Client: The target is the SEC-C motif-containing protein from Mycobacteriaceae.

Target sequence: MALARVAVVGEDAGVEPIDAVAVAWLPAGDYEQVVRIWPELAASDVVAGPDGPLPHDQYCRAMQQQFRELSGAGVPVLLVAPVRVAPFTAWCAERGAPPDDAESRATYAAYMTTQADPDLVVWPPGRNEPCWCGSGRKYKKCCAATSLIDAEQ

Starting minibinder sequence: RRRRLLRRLRRLLRILRRFFRRRGRRIRIFYVERVEEKDGYTTYVFILKDDNGNFVIIIRERR

This is the structural model for those sequences.
């Protein structure tokens, strides 16, 4: 079971070691609730903008830039770890972990990777696959396209 | 084996420390977990402390 789910993380589990960085991500459907109920997160650099928390699409664009930087610096595998309120809160309750704590989110992302959670997304997705940000658009027309526009100004 | 693990960890930490330094931040490892997986894998998880709690290093190798 774990190997089948981790296949999304590492294509050939029987041959090569896998070095990865997983990054916790706040999905669109939960984002407004998360920034409302966890004020420490809402004030953090993760989501904070000049006029309060960033709109979700701008938050995702900022993460896309971070992924590009890390990939260009040599991180061989990047994983997007969605932190959805309901399963995260249930997970916290089972372990006595405070859900409004940044360490709980990191620990949850680590737990997802050890369980090969099917919600994990390998960044970047394929060009014609749905974008990792949950927009429903193809990656090449969504988050992948923003870097070309930004680079041209 | 352990020398390989440490070399791989150091490489990722160097990348992440530079990434966070550009943002005026420091990171450190605050939790380490070793998971013996069935079918011949060992996964090492390094949870990083930063202000935001977002980043996890995963190193997975075949036994």
């Amino acid at each position: 079971m774990a190997l089948a789910r981790v296949a999304v993380v590492g294509e050939d589990a029987g041959v090569e070691p896998i070095d990865a960085v997983a990054v916790a991500w706040l999905p669109a459907g939960d984002y407004e609730q998360v920034v409302r109920i966890w004020p420490e997160l809402a004030a953090s650099d993760v989501v904070a903008g000049p006029d309060g928390p960033l709109p979700h699409d701008q938050y995702c664009r900022a993460m896309q830039q971070q992924f590009r930087e890390l990939s260009g610096a040599g991180v061989p595998v990047l994983l997007v770890a969605p932190v959805r309120v309901a399963p995260f809160t249930a997970w916290c309750a089972e372990r006595g972990a405070p859900p409004d704590d940044a360490e709980s989110r990191a620990t949850y992302a680590a737990y997802m990777t050890t369980q090969a959670d099917p919600d994990l997304v390998v960044w970047p997705p394929g060009r014609n696959e749905p974008c990792w940000c949950g927009s429903g658009r193809k990656y090449k027309k969504c988050c992948a396209a923003t870097s070309l526009i930004d680079a041209e100004q | 084996r352990r020398r390989r693990l440490l070399r791989r960890l150091r490489r990722l930490l160097r990348i992440l420390r530079r990434f966070f330094r550009r943002r005026g931040r420091r990171i450190r490892i605050f939790y380490v977990e070793r998971v013996e997986e069935k079918d011949g894998y060992t996964t090492y998880v390094f949870i990083l402390k930063d202000d935001n709690g977002n980043f996890v290093i995963i190193i997975r190798e075949r036994r």

Consultant: All structures and outcomes here are computed predictions, plausible but unconfirmed by measurement.

Client: The first step changes binder Asn54 to Val and Glu61 to Met. Asn54 shares a backbone hydrogen bond with target Ala24, and Glu61 grazes target Pro17. Is this favourable for binding?

Consultant: No, it is predicted to be very unfavourable, so the starting design remains the current lead. Val54 gives up that bond and rests against target Ala102 and Ala106, while Met61 adds nothing. The lost backbone pairing may be the cost.

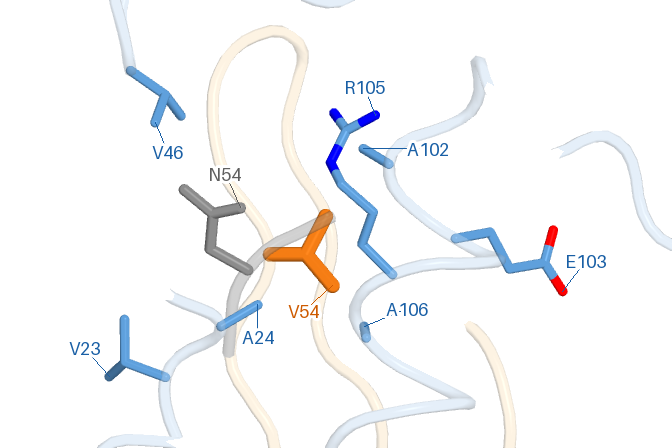
Asn54 to Val, with the old side chain gray, the new one orange, and target residues including Ala24, Ala102 and Ala106 blue. Each close-up shows one of several predicted models, with close polar atoms joined by dashes; the text follows the consensus of the predictions, so the two can differ.

Client: Binder Gly53 bonds to the backbone of target Ala106, and Phe55 lies on target Val21 and Val23. What happens with Gly53 to Gln and Phe55 to Ile?

Consultant: Predicted binding gets weaker. Gln53 meets target Val46 instead, and Ile55 only skims target Val21 and Ala22. Isoleucine probably covers this hydrophobic strand less well than an aromatic ring.

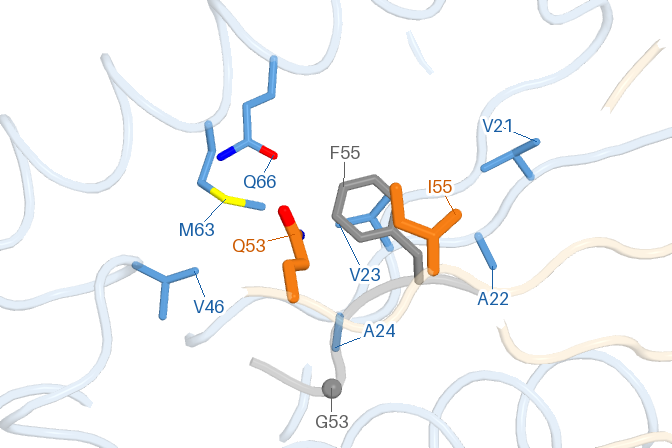
Phe55 to Ile and Gly53 to Gln, near target Val21, Val23 and Val46.

Client: Binder Lys49 forms a salt bridge with target Glu103, Asn52 contacts target Val46 and Arg105, and Asn54 pairs with target Ala24. True or false: Lys49 to Arg, Asn52 to Asp and Asn54 to Val would outperform the current lead.

Consultant: False, the variant is expected to underperform. Arg49 switches to target Asp101, Asp52 bonds to the backbone of target Asp45 despite their like charges, and Val54 loses its pairing. Any of these could contribute.

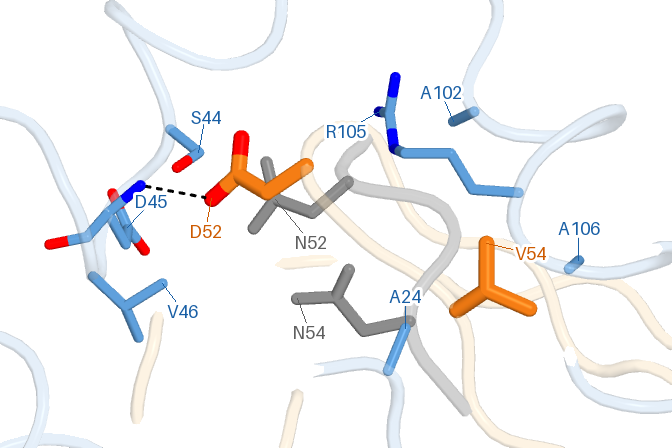
Asn52 to Asp and Asn54 to Val, near target Ala24, Asp45 and Ala106.

Client: Binder Phe30 touches target Glu103, Asn54 pairs with target Ala24, and Ile58 contacts target Ala20, Ala22 and Thr113. Phe30 to Arg, Asn54 to Val and Ile58 to Val would impair recognition. True?

Consultant: True, predicted recognition suffers badly. Arg30 gains a salt bridge to target Glu103, and Val58 keeps its backbone bond to target Ala20 but makes less side-chain contact. Binder Val54 and Asn52 lose their loop's earlier bonds, which may outweigh the new charge pair.

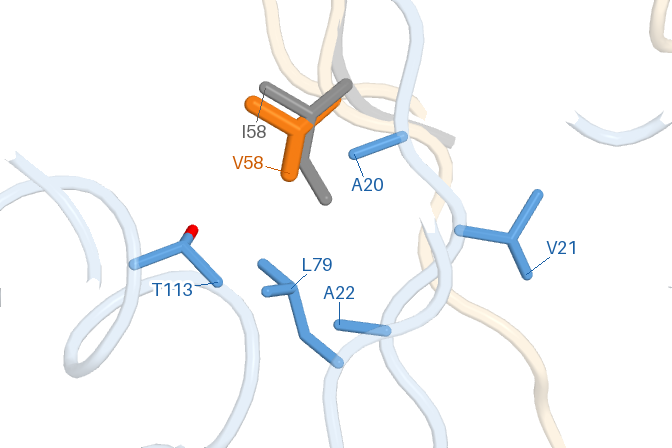
Ile58 to Val, near target Ala20, Ala22 and Thr113.

Client: Binder Ile15 sits against target Ala73, Gly74 and Val75, and Arg60 pairs backbones with target Ile18. Do Ile15 to Val and Arg60 to Val raise, lower or preserve binding?

Consultant: They lower predicted binding. Val15 reaches only target Ala73, Val60 leaves its partner for target Asp19, and the binder shifts. Both its helix and its third strand seem less well seated.

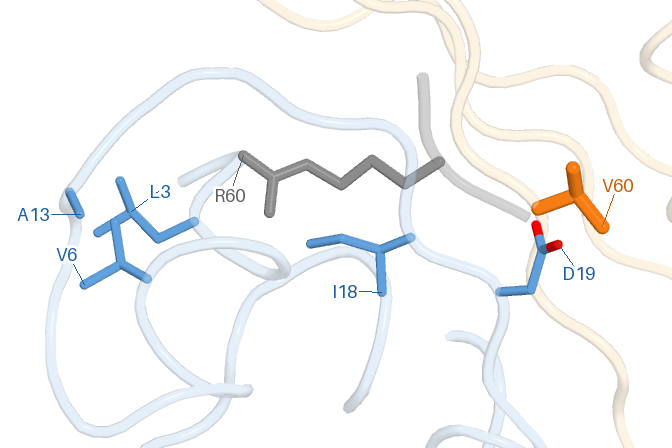
Arg60 to Val, near target Ile18 and Asp19.

Client: Binder Ile59 lightly brushes target Ile18 and Asp19, as Glu61 does target Pro17 and Arg62 target Ala13. Tell me what Ile59 to Gly, Glu61 to Leu and Arg62 to Asn do to affinity.

Consultant: Computed affinity falls sharply. Leu61 and Asn62 find no lasting partner, and the binder moves. Glycine's flexibility may loosen the strand, even at a position with little target contact.

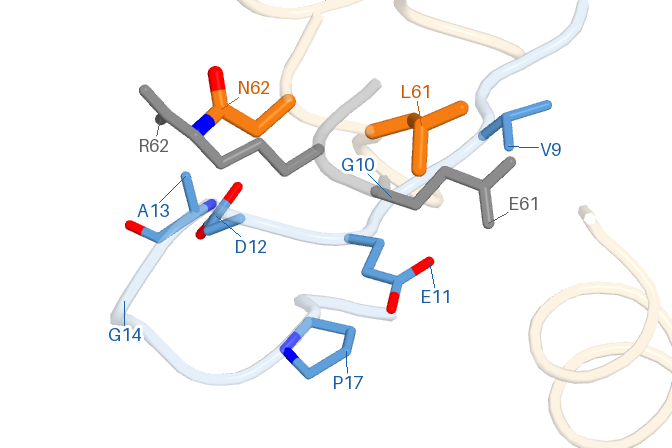
Arg62 to Asn and Glu61 to Leu, near target Ala13 and Pro17.

Client: Binder Tyr41 hydrogen-bonds to the backbone of target Ala13, which Arg62 grazes, and Phe55 covers target Val21 and Val23. Would Tyr41 to Val, Phe55 to Val and Arg62 to Pro be favourable?

Consultant: No, the prediction is strongly unfavourable. Val41 trades the bond for contact with target Val15, Val55 scarcely reaches the target, and Pro62 meets target Pro17. Small side chains probably cannot fill the space the rings leave.

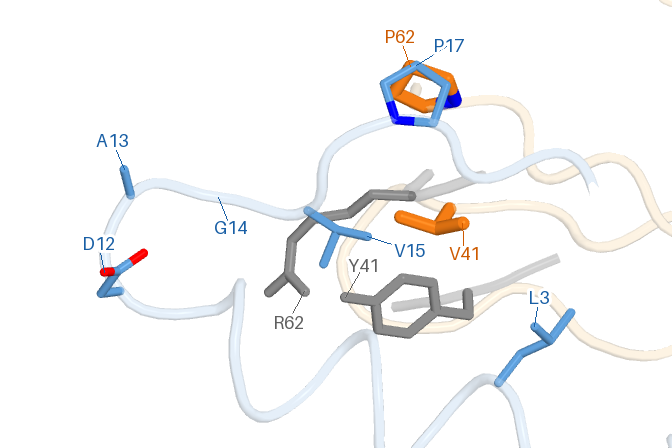
Tyr41 to Val and Arg62 to Pro, near target Ala13, Val15 and Pro17.

Client: What happens with Asn52 to Asp, Asn54 to Val and Arg62 to Pro? The binder's asparagines contact target Val46, Arg105 and Ala24, and its arginine skims target Ala13.

Consultant: Modelled binding weakens. Asp52 bonds to target Asp45, Pro62 grazes target Val15, and binder Gly53 loses its bond to target Ala106. Val54 keeps the pairing with target Ala24 here, so losing that bond cannot explain every setback involving this edit.

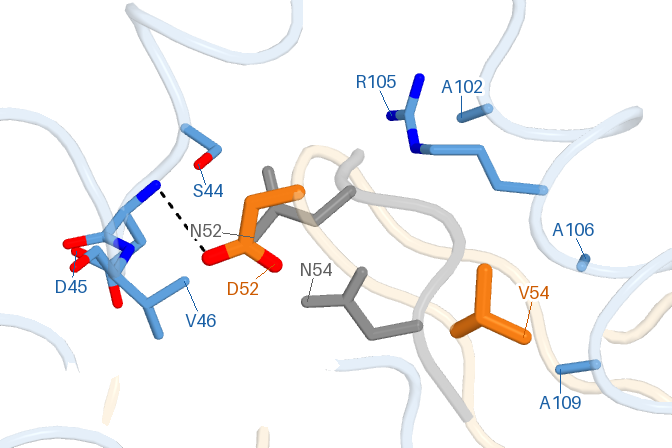
Asn54 to Val and Asn52 to Asp, near target Asp45, Arg105 and Ala106.

Client: Binder Arg25 forms a salt bridge with target Asp45, while Arg62 brushes target Ala13. True or false: Arg25 to Leu with Arg62 to Pro would beat the current lead.

Consultant: False, it is predicted to bind less well. Pro62 settles against target Val15, Glu16 and Pro17, but that apparently fails to repay the salt bridge, which uncharged Leu25 cannot make.

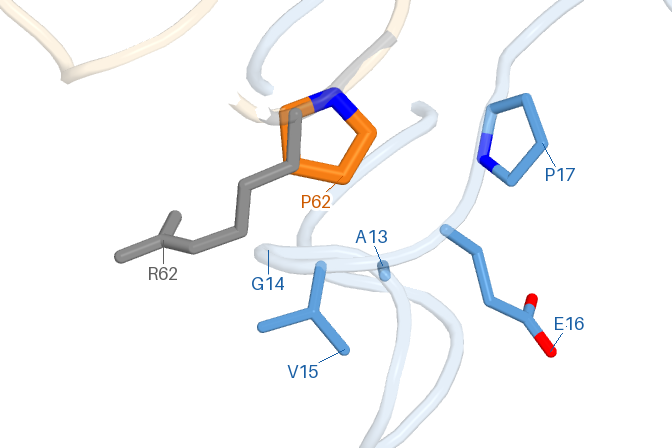
Arg62 to Pro, near target Val15, Glu16 and Pro17.

Client: Binder Arg23 pairs its charge with target Glu69, and Asn54 bonds to target Ala24. Arg23 to Lys and Asn54 to Met would impair recognition. True?

Consultant: True, severe impairment is predicted. Lys23 keeps the salt bridge, but neighbouring binder Arg22 loses its own. Met54 touches target Ala24 and Arg105 without the backbone bond, again suggesting that hydrophobic replacements suit this loop position poorly.

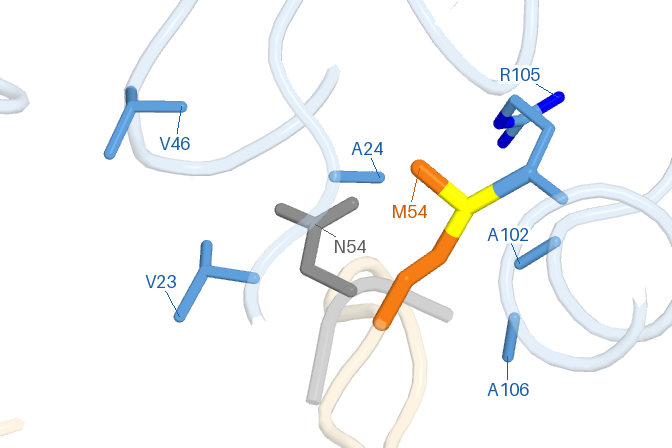
Asn54 to Met, near target Ala24 and Arg105.

Client: Binder Val56 and Ile58 pair backbones with target Ala22 and Ala20 and lean on the target helix spanning Ala106 to Thr113. Binder Asp39 has no stable partner. Do Asp39 to Tyr, Val56 to Ala and Ile58 to His raise, lower or preserve binding?

Consultant: They greatly lower predicted binding. No reliable bound arrangement emerges, so the new contacts are unknown. Shrinking one central hydrophobic residue and making another polar plausibly undermines the interface.

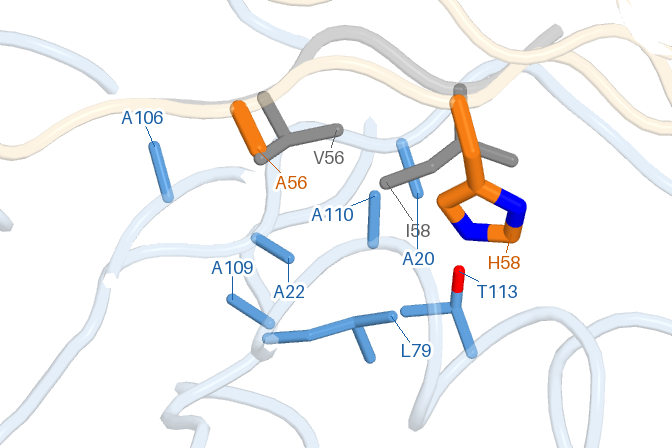
Ile58 to His and Val56 to Ala, with target Ala20, Ala22, Ala110 and Thr113.

Client: Binder Arg1 has no lasting contact, Glu37 grazes target Leu3, and Ile58 touches target Ala20, Ala22 and Thr113. Tell me what Arg1 to Ser, Glu37 to Tyr and Ile58 to Val do to affinity.

Consultant: They raise predicted affinity, and this becomes the current lead. Tyr37 rests on target Val9 and bonds to the backbone of target Thr114. Val58 keeps its backbone pairing, Ser1 stays free, and binder Tyr41 gains target Glu16 and Pro17. The new tyrosine, offering both a ring and a hydroxyl, may help, but this step does not isolate it.

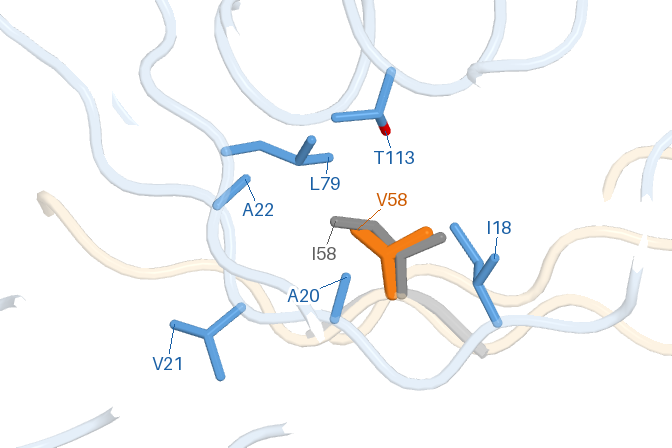
Ile58 to Val, near target Ile18, Ala20 and Thr113.

Client: Binder Asn54 now contacts target Ala24 and Val46, Phe55 touches target Val23, and Glu61 skims target Pro17. Are Asn54 to Val, Phe55 to Ile and Glu61 to Met favourable?

Consultant: No, they are computed to be highly unfavourable. Val54 swaps its backbone bond for target Ala102 and Ala106, Ile55 moves to target Val21, and Met61 changes little. The binder shifts and its helix loses contacts, so the disturbance appears to spread.

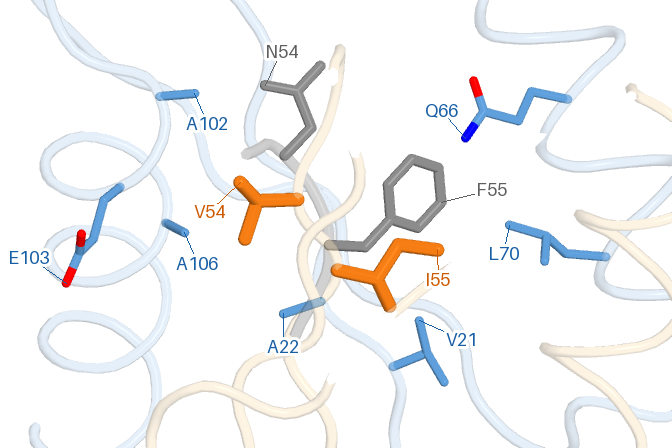
Phe55 to Ile and Asn54 to Val, near target Val21, Ala102 and Ala106.

Client: Binder Ile47 lies against target Ala106, Thr107 and Ala110, and Asn52 bonds to the backbones of target Asp45 and Val46. What happens with Ile47 to Leu and Asn52 to Asp?

Consultant: Predicted binding improves, and both edits join the current lead. Local contacts hardly explain it: Leu47 loses target Ala110, and Asp52 keeps the bond to target Asp45 but brings like charges together. The benefit may lie elsewhere, as binder Val35 and Glu36 engage target Val8 and binder Phe55 reaches target Leu70.

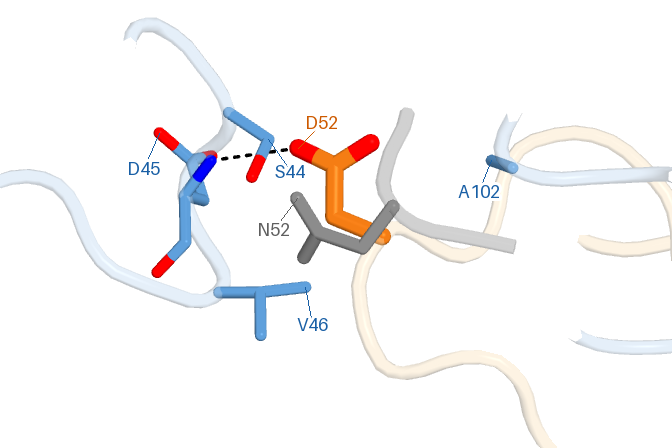
Asn52 to Asp, near target Ser44, Asp45 and Val46.

Client: Binder Gly53 now brushes target Ala24, and Phe55 spans target Val23 and Leu70. True or false: Gly53 to Gln with Phe55 to Ile would outperform the current lead.

Consultant: False, it is expected to fall far short. Gln53 makes only glancing contacts, Ile55 loses target Leu70, and the binder shifts, releasing target Val8. The ring's reach and glycine's flexibility may both matter.

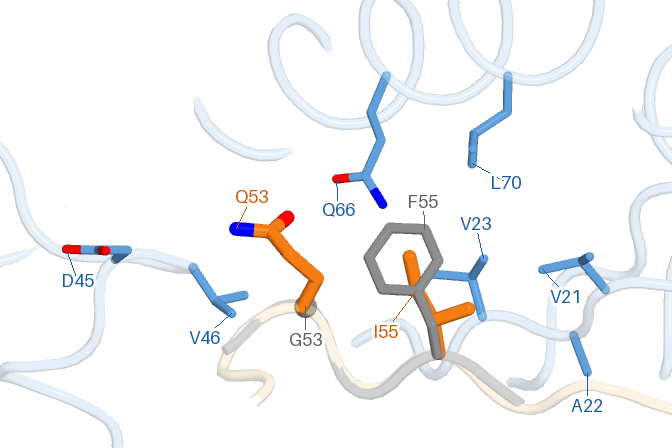
Phe55 to Ile and Gly53 to Gln, near target Val23, Gln66 and Leu70.

Client: Binder Phe30 touches target Glu103, and Val58 contacts target Ala20 and Thr113. Binder Lys38 pairs backbones with target Gly10 and Glu11, also forming a salt bridge with the latter. Phe30 to Arg, Lys38 to Pro and Val58 to Ile would impair recognition. True?

Consultant: True, modelled recognition declines. Arg30 forms a salt bridge with target Glu103 and Ile58 adds contact with target Ala20, but Pro38 disengages. Proline has neither a backbone NH nor a positive charge, which probably costs the grip on this target loop.

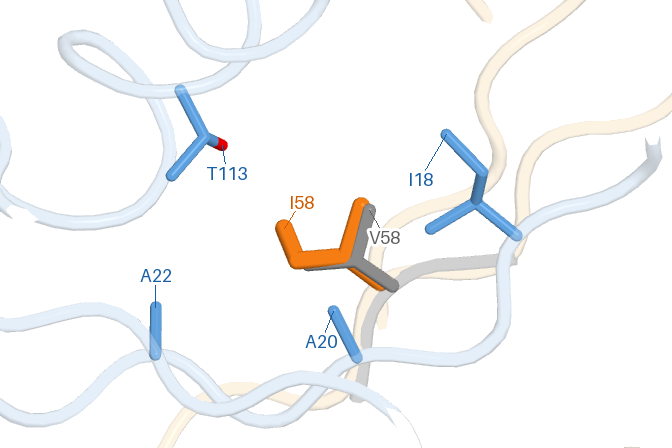
Val58 to Ile, near target Ala20, Ala22 and Thr113.

Client: Binder Gly53 grazes target Ala24, and Asn54 bonds to it. Do Gly53 to Gln and Asn54 to Val raise, lower or preserve binding?

Consultant: They lower predicted binding steeply. Gln53 gains a hydrogen bond to target Gln66, but Val54 loses its backbone pairing. The binder shifts and its Glu36 releases target Val8 and Gly10, suggesting that the edited loop helps position distant contacts.

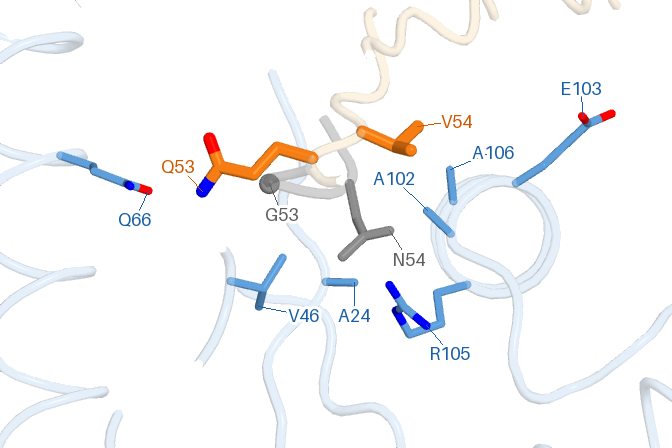
Asn54 to Val and Gly53 to Gln, near target Ala24, Gln66 and Ala106.

Client: Tell me what Arg18 to Glu, Gly53 to Gln and Asn54 to Val do to affinity. Binder Arg18 has no regular target partner, and the other two sit by target Ala24.

Consultant: Expected affinity drops a long way. Gln53 contacts target Val46 and Gln66, while backbone bonds to target Ala24 and Val8 disappear again. Glu18 stays unengaged, so the loop edits probably suffice to explain the drop.

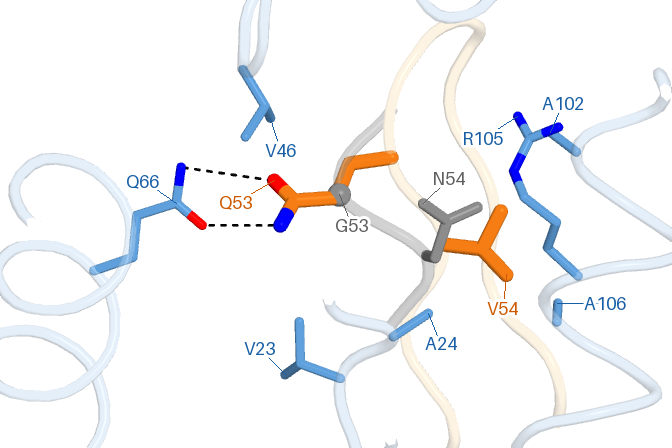
Asn54 to Val and Gly53 to Gln, near target Val46, Gln66 and Ala102.

Client: Binder Leu48 makes no consistent target contact, and Glu61 skims target Pro17. Would Leu48 to Val and Glu61 to Met be favourable?

Consultant: No, they are predicted to be unfavourable. Neither new residue engages the target, yet binder Leu12, Phe30 and Glu36 lose contacts. The effect may be indirect, and its cause is unclear.

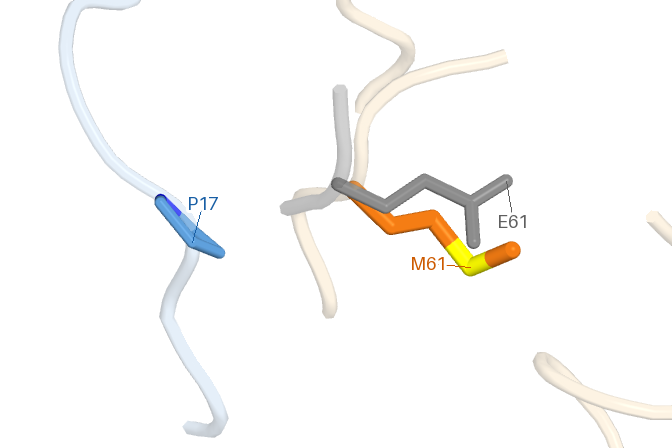
Glu61 to Met, near target Pro17.

Client: Which design comes out best overall?

Consultant: The one carrying Arg1 to Ser, Glu37 to Tyr, Ile58 to Val, Ile47 to Leu and Asn52 to Asp. It is predicted to bind far better than the start, with a confidently modelled interface.

Final sequence: SRRRLLRRLRRLLRILRRFFRRRGRRIRIFYVERVEYKDGYTTYVFLLKDDDGNFVIVIRERR

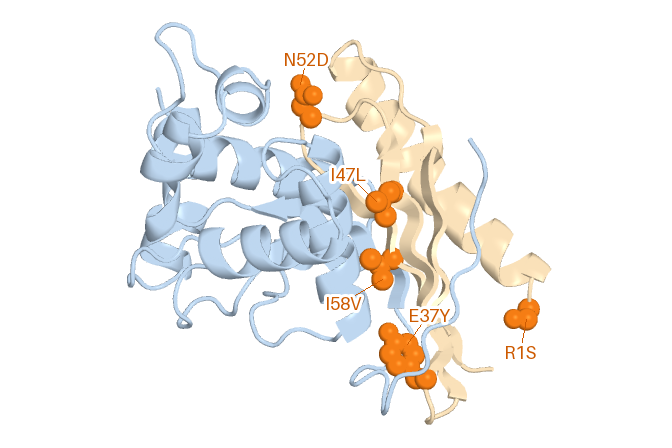
The whole final complex, with the target pale blue, the binder pale orange, and side chains that differ from the start as orange spheres.

Client: What does this target want from a binder?

Consultant: The predictions favour backbone pairing along the target's strand, with binder Asn54, Val56, Val58 and Arg60 facing target Ala24, Ala22, Ala20 and Ile18. They favour an aromatic ring at binder position 55 for target Val23 and Leu70, and branched hydrophobic side chains at 47, 56 and 58 against the target's alanine-rich helix.

Around that core, the favoured binder sets Ile15 against target Val75 and uses Glu36, Tyr37, Lys38 and Tyr41 to hold the target's N-terminal loop. Its positive charges meet target acids: Arg22 and Arg23 with Glu69, Arg25 with Asp45, and Lys49 with Glu103.

Because the edits come in groups, preferences at single positions are inferences. Still, the predictions favour keeping binder Gly53 and Asn54, and avoiding hydrophobic replacements at 54, smaller side chains at 55, proline at 38, glycine at 59, and alanine at 56 combined with histidine at 58.